# Nanobody replacements against a clostridial cold-shock protein

A lone tryptophan marks the binding site on this cold-shock protein from Clostridia, where it lies among other aromatic residues on a face built mainly of strands. The binder was a 121-residue nanobody (VHH). No design was made or assayed, so all structures and outcomes here are computed predictions.

Target sequence: MSEEKRVLTGAAGTVKWFNPEKGYGFITADDGTEYFIHYTGISIDGRKGYRFLKEKEVVKFDIGQNEKGSYATNVILA

Starting nanobody: QVQLQESGGGLVQAGGSLRLSCAASGTILSSNISGWYRQAPGKEREFVAAIIPNGITFYADSVKGRFTISRDNAKNTVYLQMNSLKPEDTAVYYCAVDEYSDGGSDAKRYWGQGTQVTVSS

Here is the predicted structure of the unmutated complex.
């Protein structure tokens, strides 16, 4: 593929867990689907360079996907 | 017992390429999260690249477009292809695996011993 991924916008969910030392975690979307979130997919707006999440935070995010699977990206606090 | 062995490091001129390998035993890389980290003298260890079970990859901004992580499931080995190397890439490179099972956030991270990459100007 050219580097354009299929991105589904406007998802909402809650942080299941995020480990700041490992730099990743999982988000449970409102429909119950779990998505992997790597710290590089966290928007840094208002976070002053810190890219981490906390369990139970309510988030909005986009779903990136390709032929191999899906992941959360463009994650912001709701 | 998880063991990780890196190889492929060395001295290379700027603009050159190296391919790092990390052979794993005691764990199955295709079921886990694995990646590469690096540490230059006097600096904190930093993320370079990761690959997750479904094959999606992630890169630090400083290496995106130049480095490629990949995994050979049959050999239980993860690779880092490093192209267009710069002196700033000089570091000890470490392979890491997080055993994803029931642990989630608490899954243990295992480290290799590291391999030195030196990029001369």
């Amino acid at each position: 593929m050219s580097e354009e991924k299929r991105v589904l916008t406007g998802a909402a969910g809650t942080v299941k867990w995020f480990n700041p030392e490992k730099g990743y975690g999982f988000i449970t979307a409102d429909d119950g689907t779990e998505y992997f979130i790597h710290y590089t997919g966290i928007s840094i707006d208002g976070r002053k360079g810190y890219r981490f999440l906390k369990e139970k935070e309510v988030v909005k995010f986009d779903i990136g996907q390709n032929e191999k699977g899906s992941y959360a990206t463009n994650v912001i606090l709701a | 017992q998880v063991q990780l062995q890196e190889s492929g490091g060395g001295l290379v001129q700027a603009g050159g390429s190296l391919r790092l390998s990390c052979a794993a035993s005691g764990t199955i890389l295709s079921s886990n999260i694995s990646g590469w980290y690096r540490q230059a003298p006097g600096k904190e260890r930093e993320f370079v690249a990761a690959i997750i079970p479904n094959g999606i990859t992630f890169y630090a901004d400083s290496v995106k477009g130049r480095f490629t992580i990949s995994r050979d499931n049959a050999k239980n080995t993860v690779y880092l292809q490093m192209n267009s190397l710069k002196p700033e890439d000089t570091a000890v490179y470490y392979c890491a695996v997080d055993e994803y099972s029931d642990g989630g956030s608490d899954a243990k991270r295992y480290w290799g011993q590291g391999t030195q990459v030196t990029v001369s100007s």

Numbering runs sequentially along each chain, without an antibody scheme. Each mutant was built on and compared with the parent, the best design up to that point.

## Mutant 1: Asn54Ile/Phe58Tyr

In the binder's CDR2, Asn54 lay against target Lys68, and Phe58 against target Phe36, His38 and Tyr71. When Asn54Ile/Phe58Tyr was introduced, the predicted complex was much weaker. No reliable pose emerged, leaving it unclear whether the lost amide or the added hydroxyl mattered more.

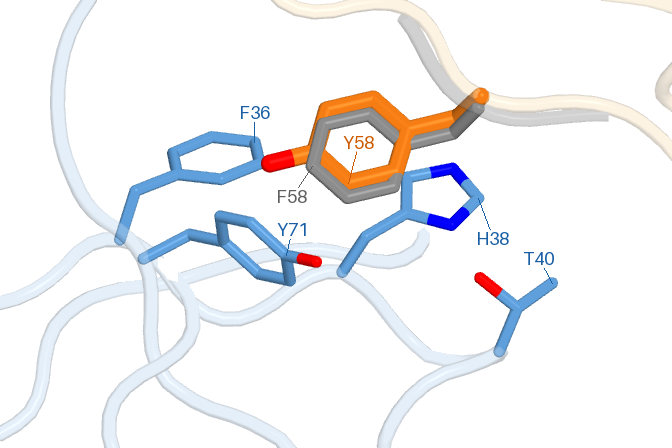
Phe58Tyr overlaid on the parent's pose near target Phe36, His38 and Tyr71, with the old side chain gray, the new one orange and target residues blue. Only one of the repeated predictions is pictured each time, with dashes for its possible hydrogen bonds; some don't hold up in repeat predictions, and the text doesn't count them.

## Mutant 2: Asp98Glu/Arg109Tyr

In CDR3, Asp98 hydrogen-bonded to target Tyr24, and both Asp98 and Arg109 touched target Lys22. The Asp98Glu/Arg109Tyr variant was predicted to engage the target far less strongly than the parent did. It could not be placed with confidence. Glutamate keeps the charge, but its extra length may have misplaced the hydrogen bond.

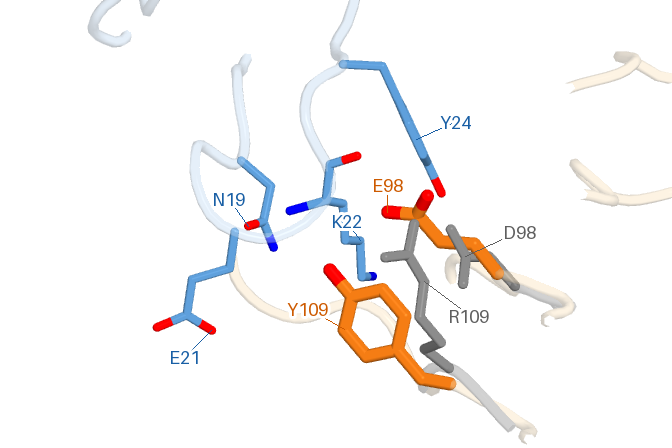
Asp98Glu/Arg109Tyr overlaid on the parent's pose near target Lys22 and Tyr24.

## Mutant 3: Asp98Ile/Arg109Tyr

Asp98Ile/Arg109Tyr altered the same pair facing target Lys22 and Tyr24. Per the model, it probably lowered affinity sharply. The pose was again uncertain. An isoleucine side chain cannot hydrogen-bond, although the shared Arg109Tyr could also explain both results.

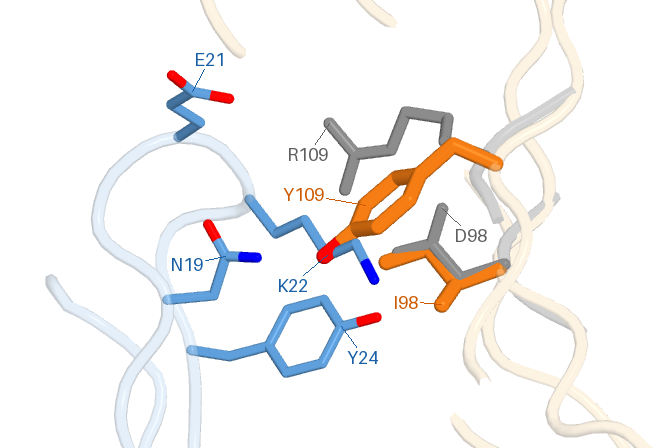
Asp98Ile/Arg109Tyr overlaid on the parent's pose near target Lys22 and Tyr24.

## Mutant 4: Phe58Gly/Ala107Pro

Binder Phe58 covered target Phe36, His38 and Tyr71, while Ala107 in CDR3 made a backbone hydrogen bond to target Lys22. With Phe58Gly/Ala107Pro, the modelled complex was much looser. No dependable pose was found. Glycine removes the ring, and proline constrains the backbone and lacks an amide hydrogen, so either could have been responsible.

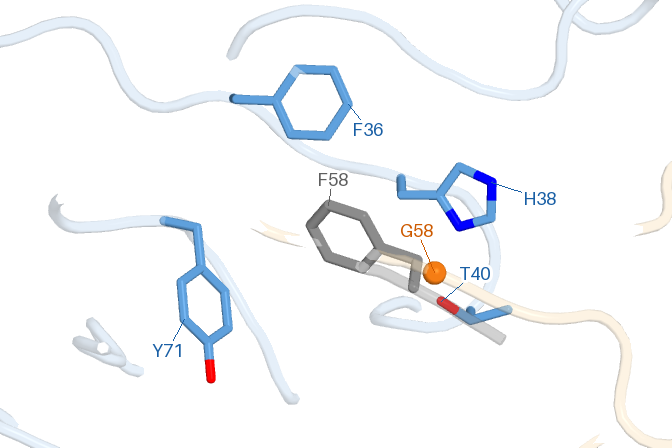
Phe58Gly near target Phe36, His38 and Tyr71.

## Mutant 5: Gly55Arg/Ser105Gly

Gly55 in CDR2 grazed target Lys68. Ser105 in CDR3 rested on target Trp17 and made backbone hydrogen bonds to Asn19 and Lys22. The Gly55Arg/Ser105Gly variant was predicted to bind less strongly than the parent. Gly105 kept the backbone bonds but lost the tryptophan contact, while Arg55 pressed against the likewise positive Lys68. Lost packing and charge repulsion may both have contributed.

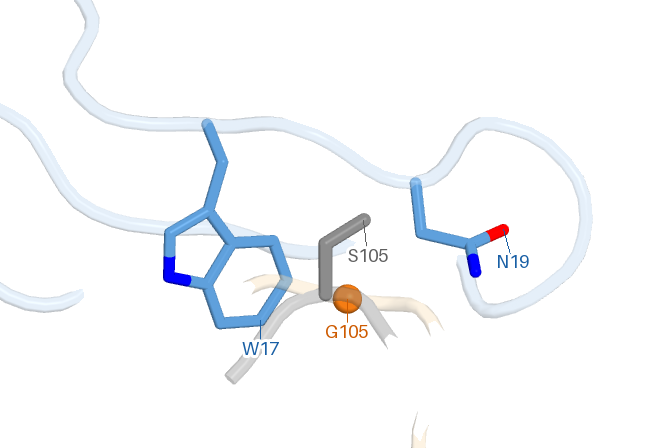
Ser105Gly near target Trp17 and Asn19.

## Mutant 6: Asp102Arg/Ser105Pro

Asp102 in CDR3 had no lasting target contact, whereas Ser105 sat by target Trp17, Asn19 and Lys22. According to the model, Asp102Arg/Ser105Pro probably boosted affinity, and this mutant became the parent.

Arg102 formed a salt bridge with target Glu34, lay against Phe26 and made backbone hydrogen bonds to Lys16 and Trp17. Pro105 retained the Trp17 packing and the bond to Asn19. Arginine plausibly suited the nearby acid better than aspartate, and proline may have stiffened the loop, but neither was tried alone.

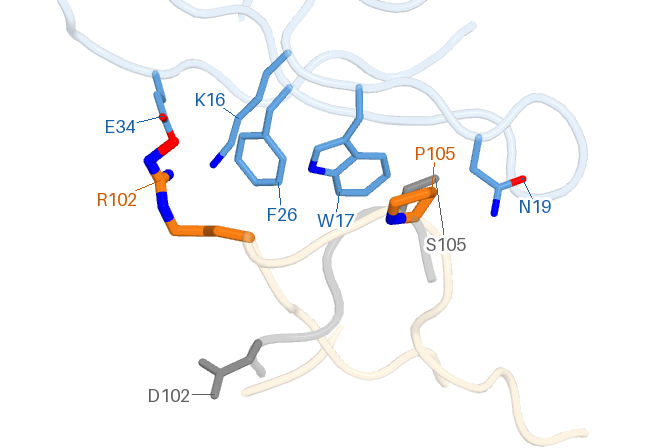
Asp102Arg/Ser105Pro near target Lys16, Trp17, Asn19, Phe26 and Glu34.

## Mutant 7: Gly104Tyr/Pro105Met

Binder Gly104 brushed target Trp17, while Pro105 rested on that ring and bonded through its backbone to Asn19. When Gly104Tyr/Pro105Met was introduced, the predicted complex weakened greatly. No convincing pose remained. The larger side chains may have crowded the tryptophan or reshaped the loop.

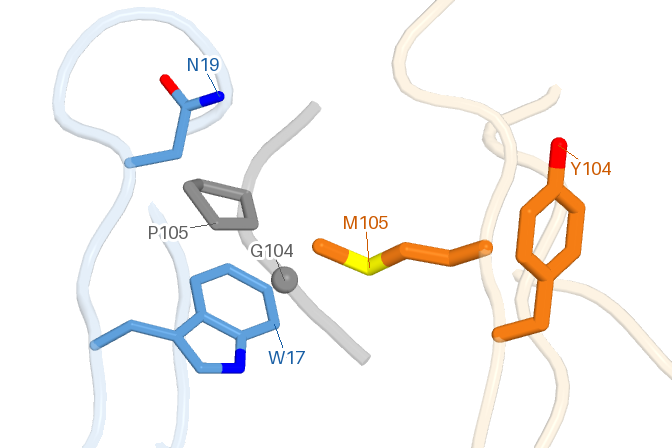
Gly104Tyr/Pro105Met overlaid on the parent's pose near target Trp17 and Asn19.

## Mutant 8: Ile52Pro/Glu99Leu

Ile52 in CDR2 contacted target Phe36, and Glu99 in CDR3 skimmed target Tyr24. The Ile52Pro/Glu99Leu variant was expected to engage the target less strongly than the parent. Pro52 still met Phe36, Leu99 made no stable contact, and binder Asp98 gained one with target Lys22. These small shifts did not explain the decline.

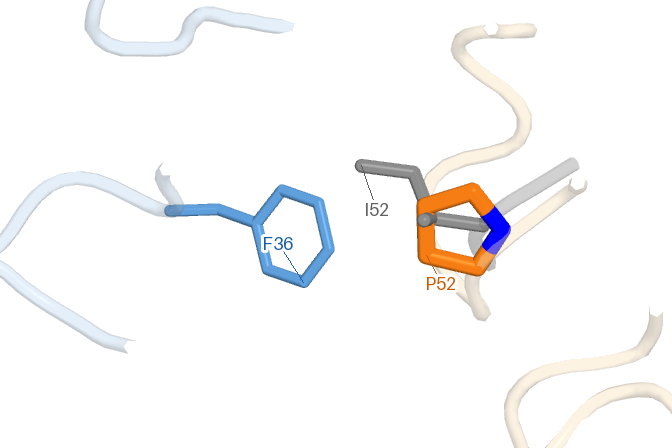
Ile52Pro beside target Phe36.

## Mutant 9: Ile56Phe/Asp98Asn

Ile56 in CDR2 leaned on target Tyr71, and Asp98 hydrogen-bonded to target Tyr24. Per the model, Ile56Phe/Asp98Asn probably cut affinity severely. The binder's placement was unreliable. Asparagine preserves aspartate's size without its charge, which may have mattered, though the added bulk at 56 was also a candidate.

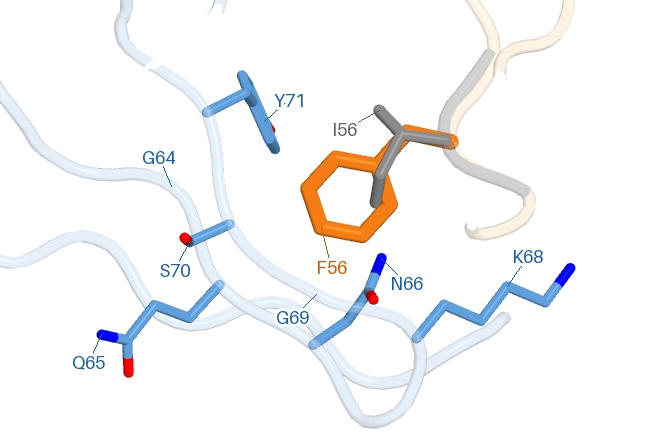
Ile56Phe overlaid on the parent's pose near target Gln65, Asn66, Ser70 and Tyr71.

## Mutant 10: Ile56Phe/Lys108Gln

Binder Ile56 contacted target Tyr71, while Lys108 in CDR3 only just reached target Lys22. With Ile56Phe/Lys108Gln, the computed complex was tighter, and both replacements were carried forward.

Phe56 spread across target Lys5, Gln65, Asn66, Gly69, Ser70 and Tyr71, and binder Asn54 gained a hydrogen bond to the Ser70 backbone. Gln108 remained marginal. The broad ring probably covered this patch better, although removing a positive charge near Lys22 could also have helped. In hindsight, Asp98Asn was the likelier liability in mutant 9.

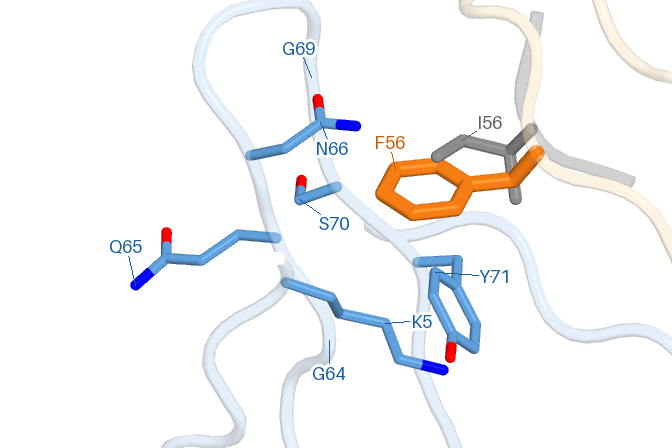
Ile56Phe near target Lys5, Gln65, Asn66, Gly69, Ser70 and Tyr71.

## Mutant 11: Ser101Asp/Gly104Thr

In CDR3, Ser101 lightly touched target Trp17 and Phe26, and Gly104 grazed Trp17. The Ser101Asp/Gly104Thr variant was predicted to bind more strongly than the parent and took its place. Both new residues only brushed Trp17, so the contacts did not account for the gain. A steadier loop is one possibility.

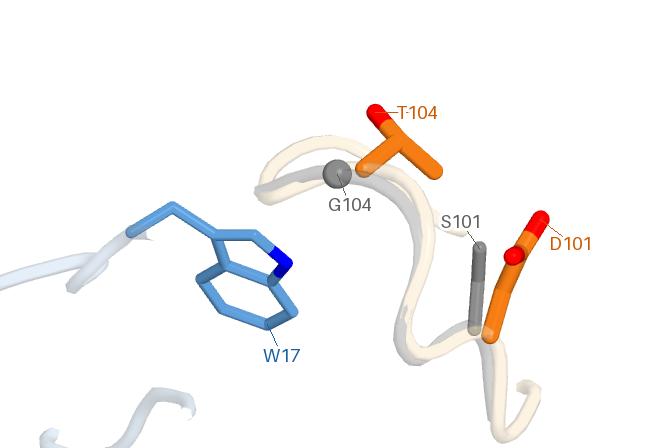
Ser101Asp/Gly104Thr beside target Trp17.

## Mutant 12: Asn54Asp/Phe58Trp

Binder Asn54 touched target Lys68 and Gly69 and bonded to the Ser70 backbone, while Phe58 met target Phe36, His38 and Tyr71. The model indicated that Asn54Asp/Phe58Trp probably lowered affinity substantially. It gave no trustworthy pose. Aspartate cannot donate a hydrogen bond as asparagine can, and tryptophan may have been too large.

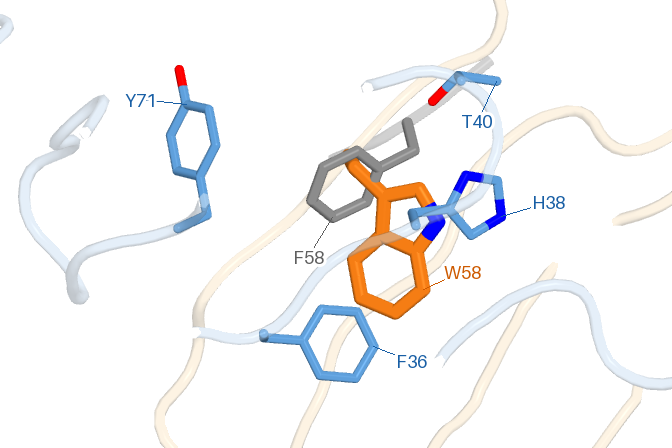
Phe58Trp near target Phe36, His38 and Tyr71.

## Mutant 13: Phe56Asn/Asp98Val

Binder Phe56 covered the patch around target Asn66 and Tyr71, and Asp98 bonded to target Tyr24. When Phe56Asn/Asp98Val was introduced, the predicted complex was far weaker. Its geometry was unresolved. Losing the broad ring, the hydrogen-bonding carboxylate or both could explain this.

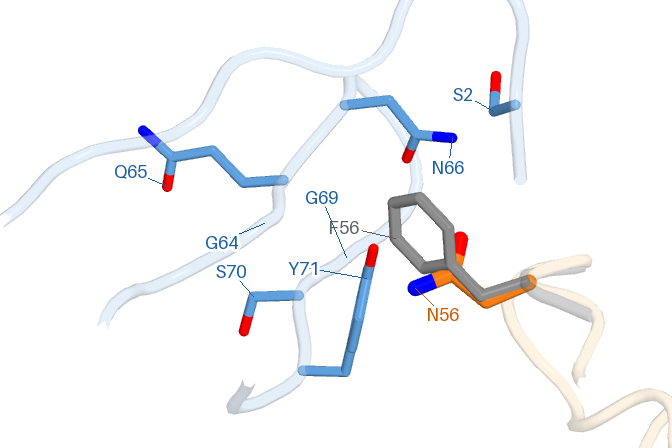
Phe56Asn overlaid on the parent's pose near target Gln65, Asn66, Ser70 and Tyr71.

## Mutant 14: Arg102Val/Arg109Ser

Binder Arg102 paired with target Glu34 and contacted Lys16, Trp17 and Phe26, while Arg109 lay along target Lys22. The Arg102Val/Arg109Ser variant engaged the target less strongly than the parent in the model.

Val102 kept the backbone bonds and touched Phe26 and Glu34, but without a salt bridge. Ser109 scarcely reached Lys22, and binder Pro105 lost a backbone bond to that lysine. Together these losses probably outweighed a new contact between binder Tyr100 and target Phe36.

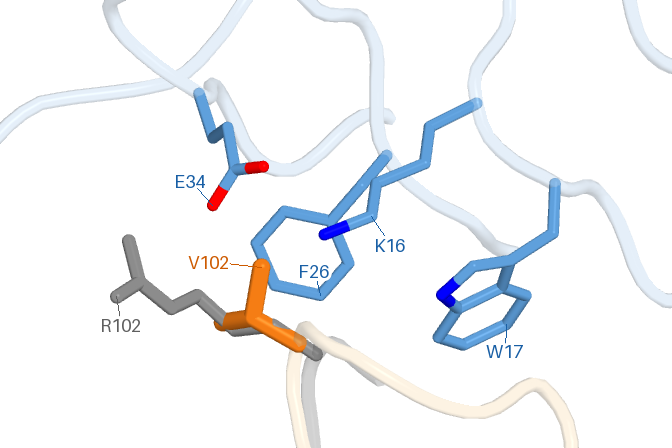
Arg102Val near target Lys16, Trp17, Phe26 and Glu34.

## Mutant 15: Phe56Ala/Phe58Leu

Binder Phe56 and Phe58 both touched target Tyr71, the former also reaching Lys5, Gln65, Asn66 and Ser70, the latter Phe36 and His38. Per the model, Phe56Ala/Phe58Leu probably reduced affinity steeply.

Ala56 retained only Tyr71, whereas Leu58 kept its partners. Binder Asn54 lost target Lys68, while binder Phe47 gained a contact with Thr40 and Arg109 a bond to the Lys22 backbone. Reduced coverage at 56 was the most visible cost, though leucine may also have fitted less well.

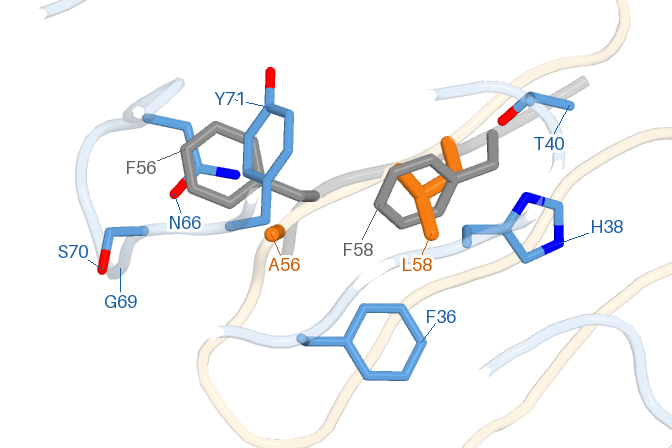
Phe56Ala/Phe58Leu near target Phe36, His38, Asn66, Ser70 and Tyr71.

## Mutant 16: Ile33Leu/Arg109Asn

Ile33 in CDR1 rested on target Tyr24, and Arg109 on target Lys22. With Ile33Leu/Arg109Asn, the modelled complex was much weaker.

Leu33 kept Tyr24 and, like binder Tyr100, gained target Phe36, while binder Asp98 formed a salt bridge with Lys22. Asn109 lost steady contact with the target. That loss may have mattered, but the contacts poorly explained so large a drop.

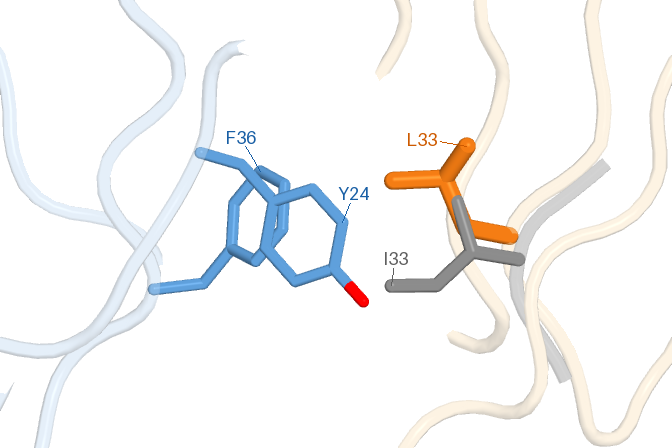
Ile33Leu near target Tyr24 and Phe36.

## The best design

Mutant 11 was the best overall, with a confidently modelled interface and far stronger predicted binding than the start. It carried Ile56Phe/Ser101Asp/Asp102Arg/Gly104Thr/Ser105Pro/Lys108Gln.

Final nanobody: QVQLQESGGGLVQAGGSLRLSCAASGTILSSNISGWYRQAPGKEREFVAAIIPNGFTFYADSVKGRFTISRDNAKNTVYLQMNSLKPEDTAVYYCAVDEYDRGTPDAQRYWGQGTQVTVSS

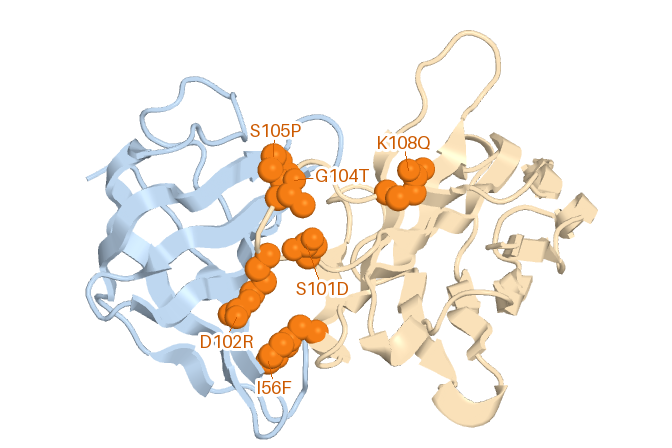
The whole final complex, with the target pale blue, the binder pale orange and side chains differing from the start as orange spheres.

## What the target wants

The predictions favored covering the target's aromatic face with well-fitting nonpolar side chains and anchoring it with polar contacts. Replacements always came in pairs, so individual preferences are inferences.

In CDR2, they favored phenylalanine at 56 over the target's Asn66 and Tyr71 patch, phenylalanine at 58 against Phe36 and His38, and asparagine at 54 for the Ser70 backbone. In CDR3, they favored aspartate at 98 for target Tyr24, arginine at 102 for Glu34, compact proline at 105 on Trp17, and arginine at 109 along Lys22.

Binder Ile33, Ile52 and Tyr100 added packing on target Tyr24, Phe36 and Phe26, respectively, and Ala107 bonded through its backbone to Lys22. Framework Phe47 met target His38 and Tyr39, and Asp61 paired with Arg51, though neither was varied.

Every mutant that replaced binder Asn54, Phe58, Asp98 or Arg109 had weaker predicted binding, even with conservative choices. The predictions also argued against small side chains at 56, bulky ones at 104 and 105 together, and a positive charge beside target Lys68.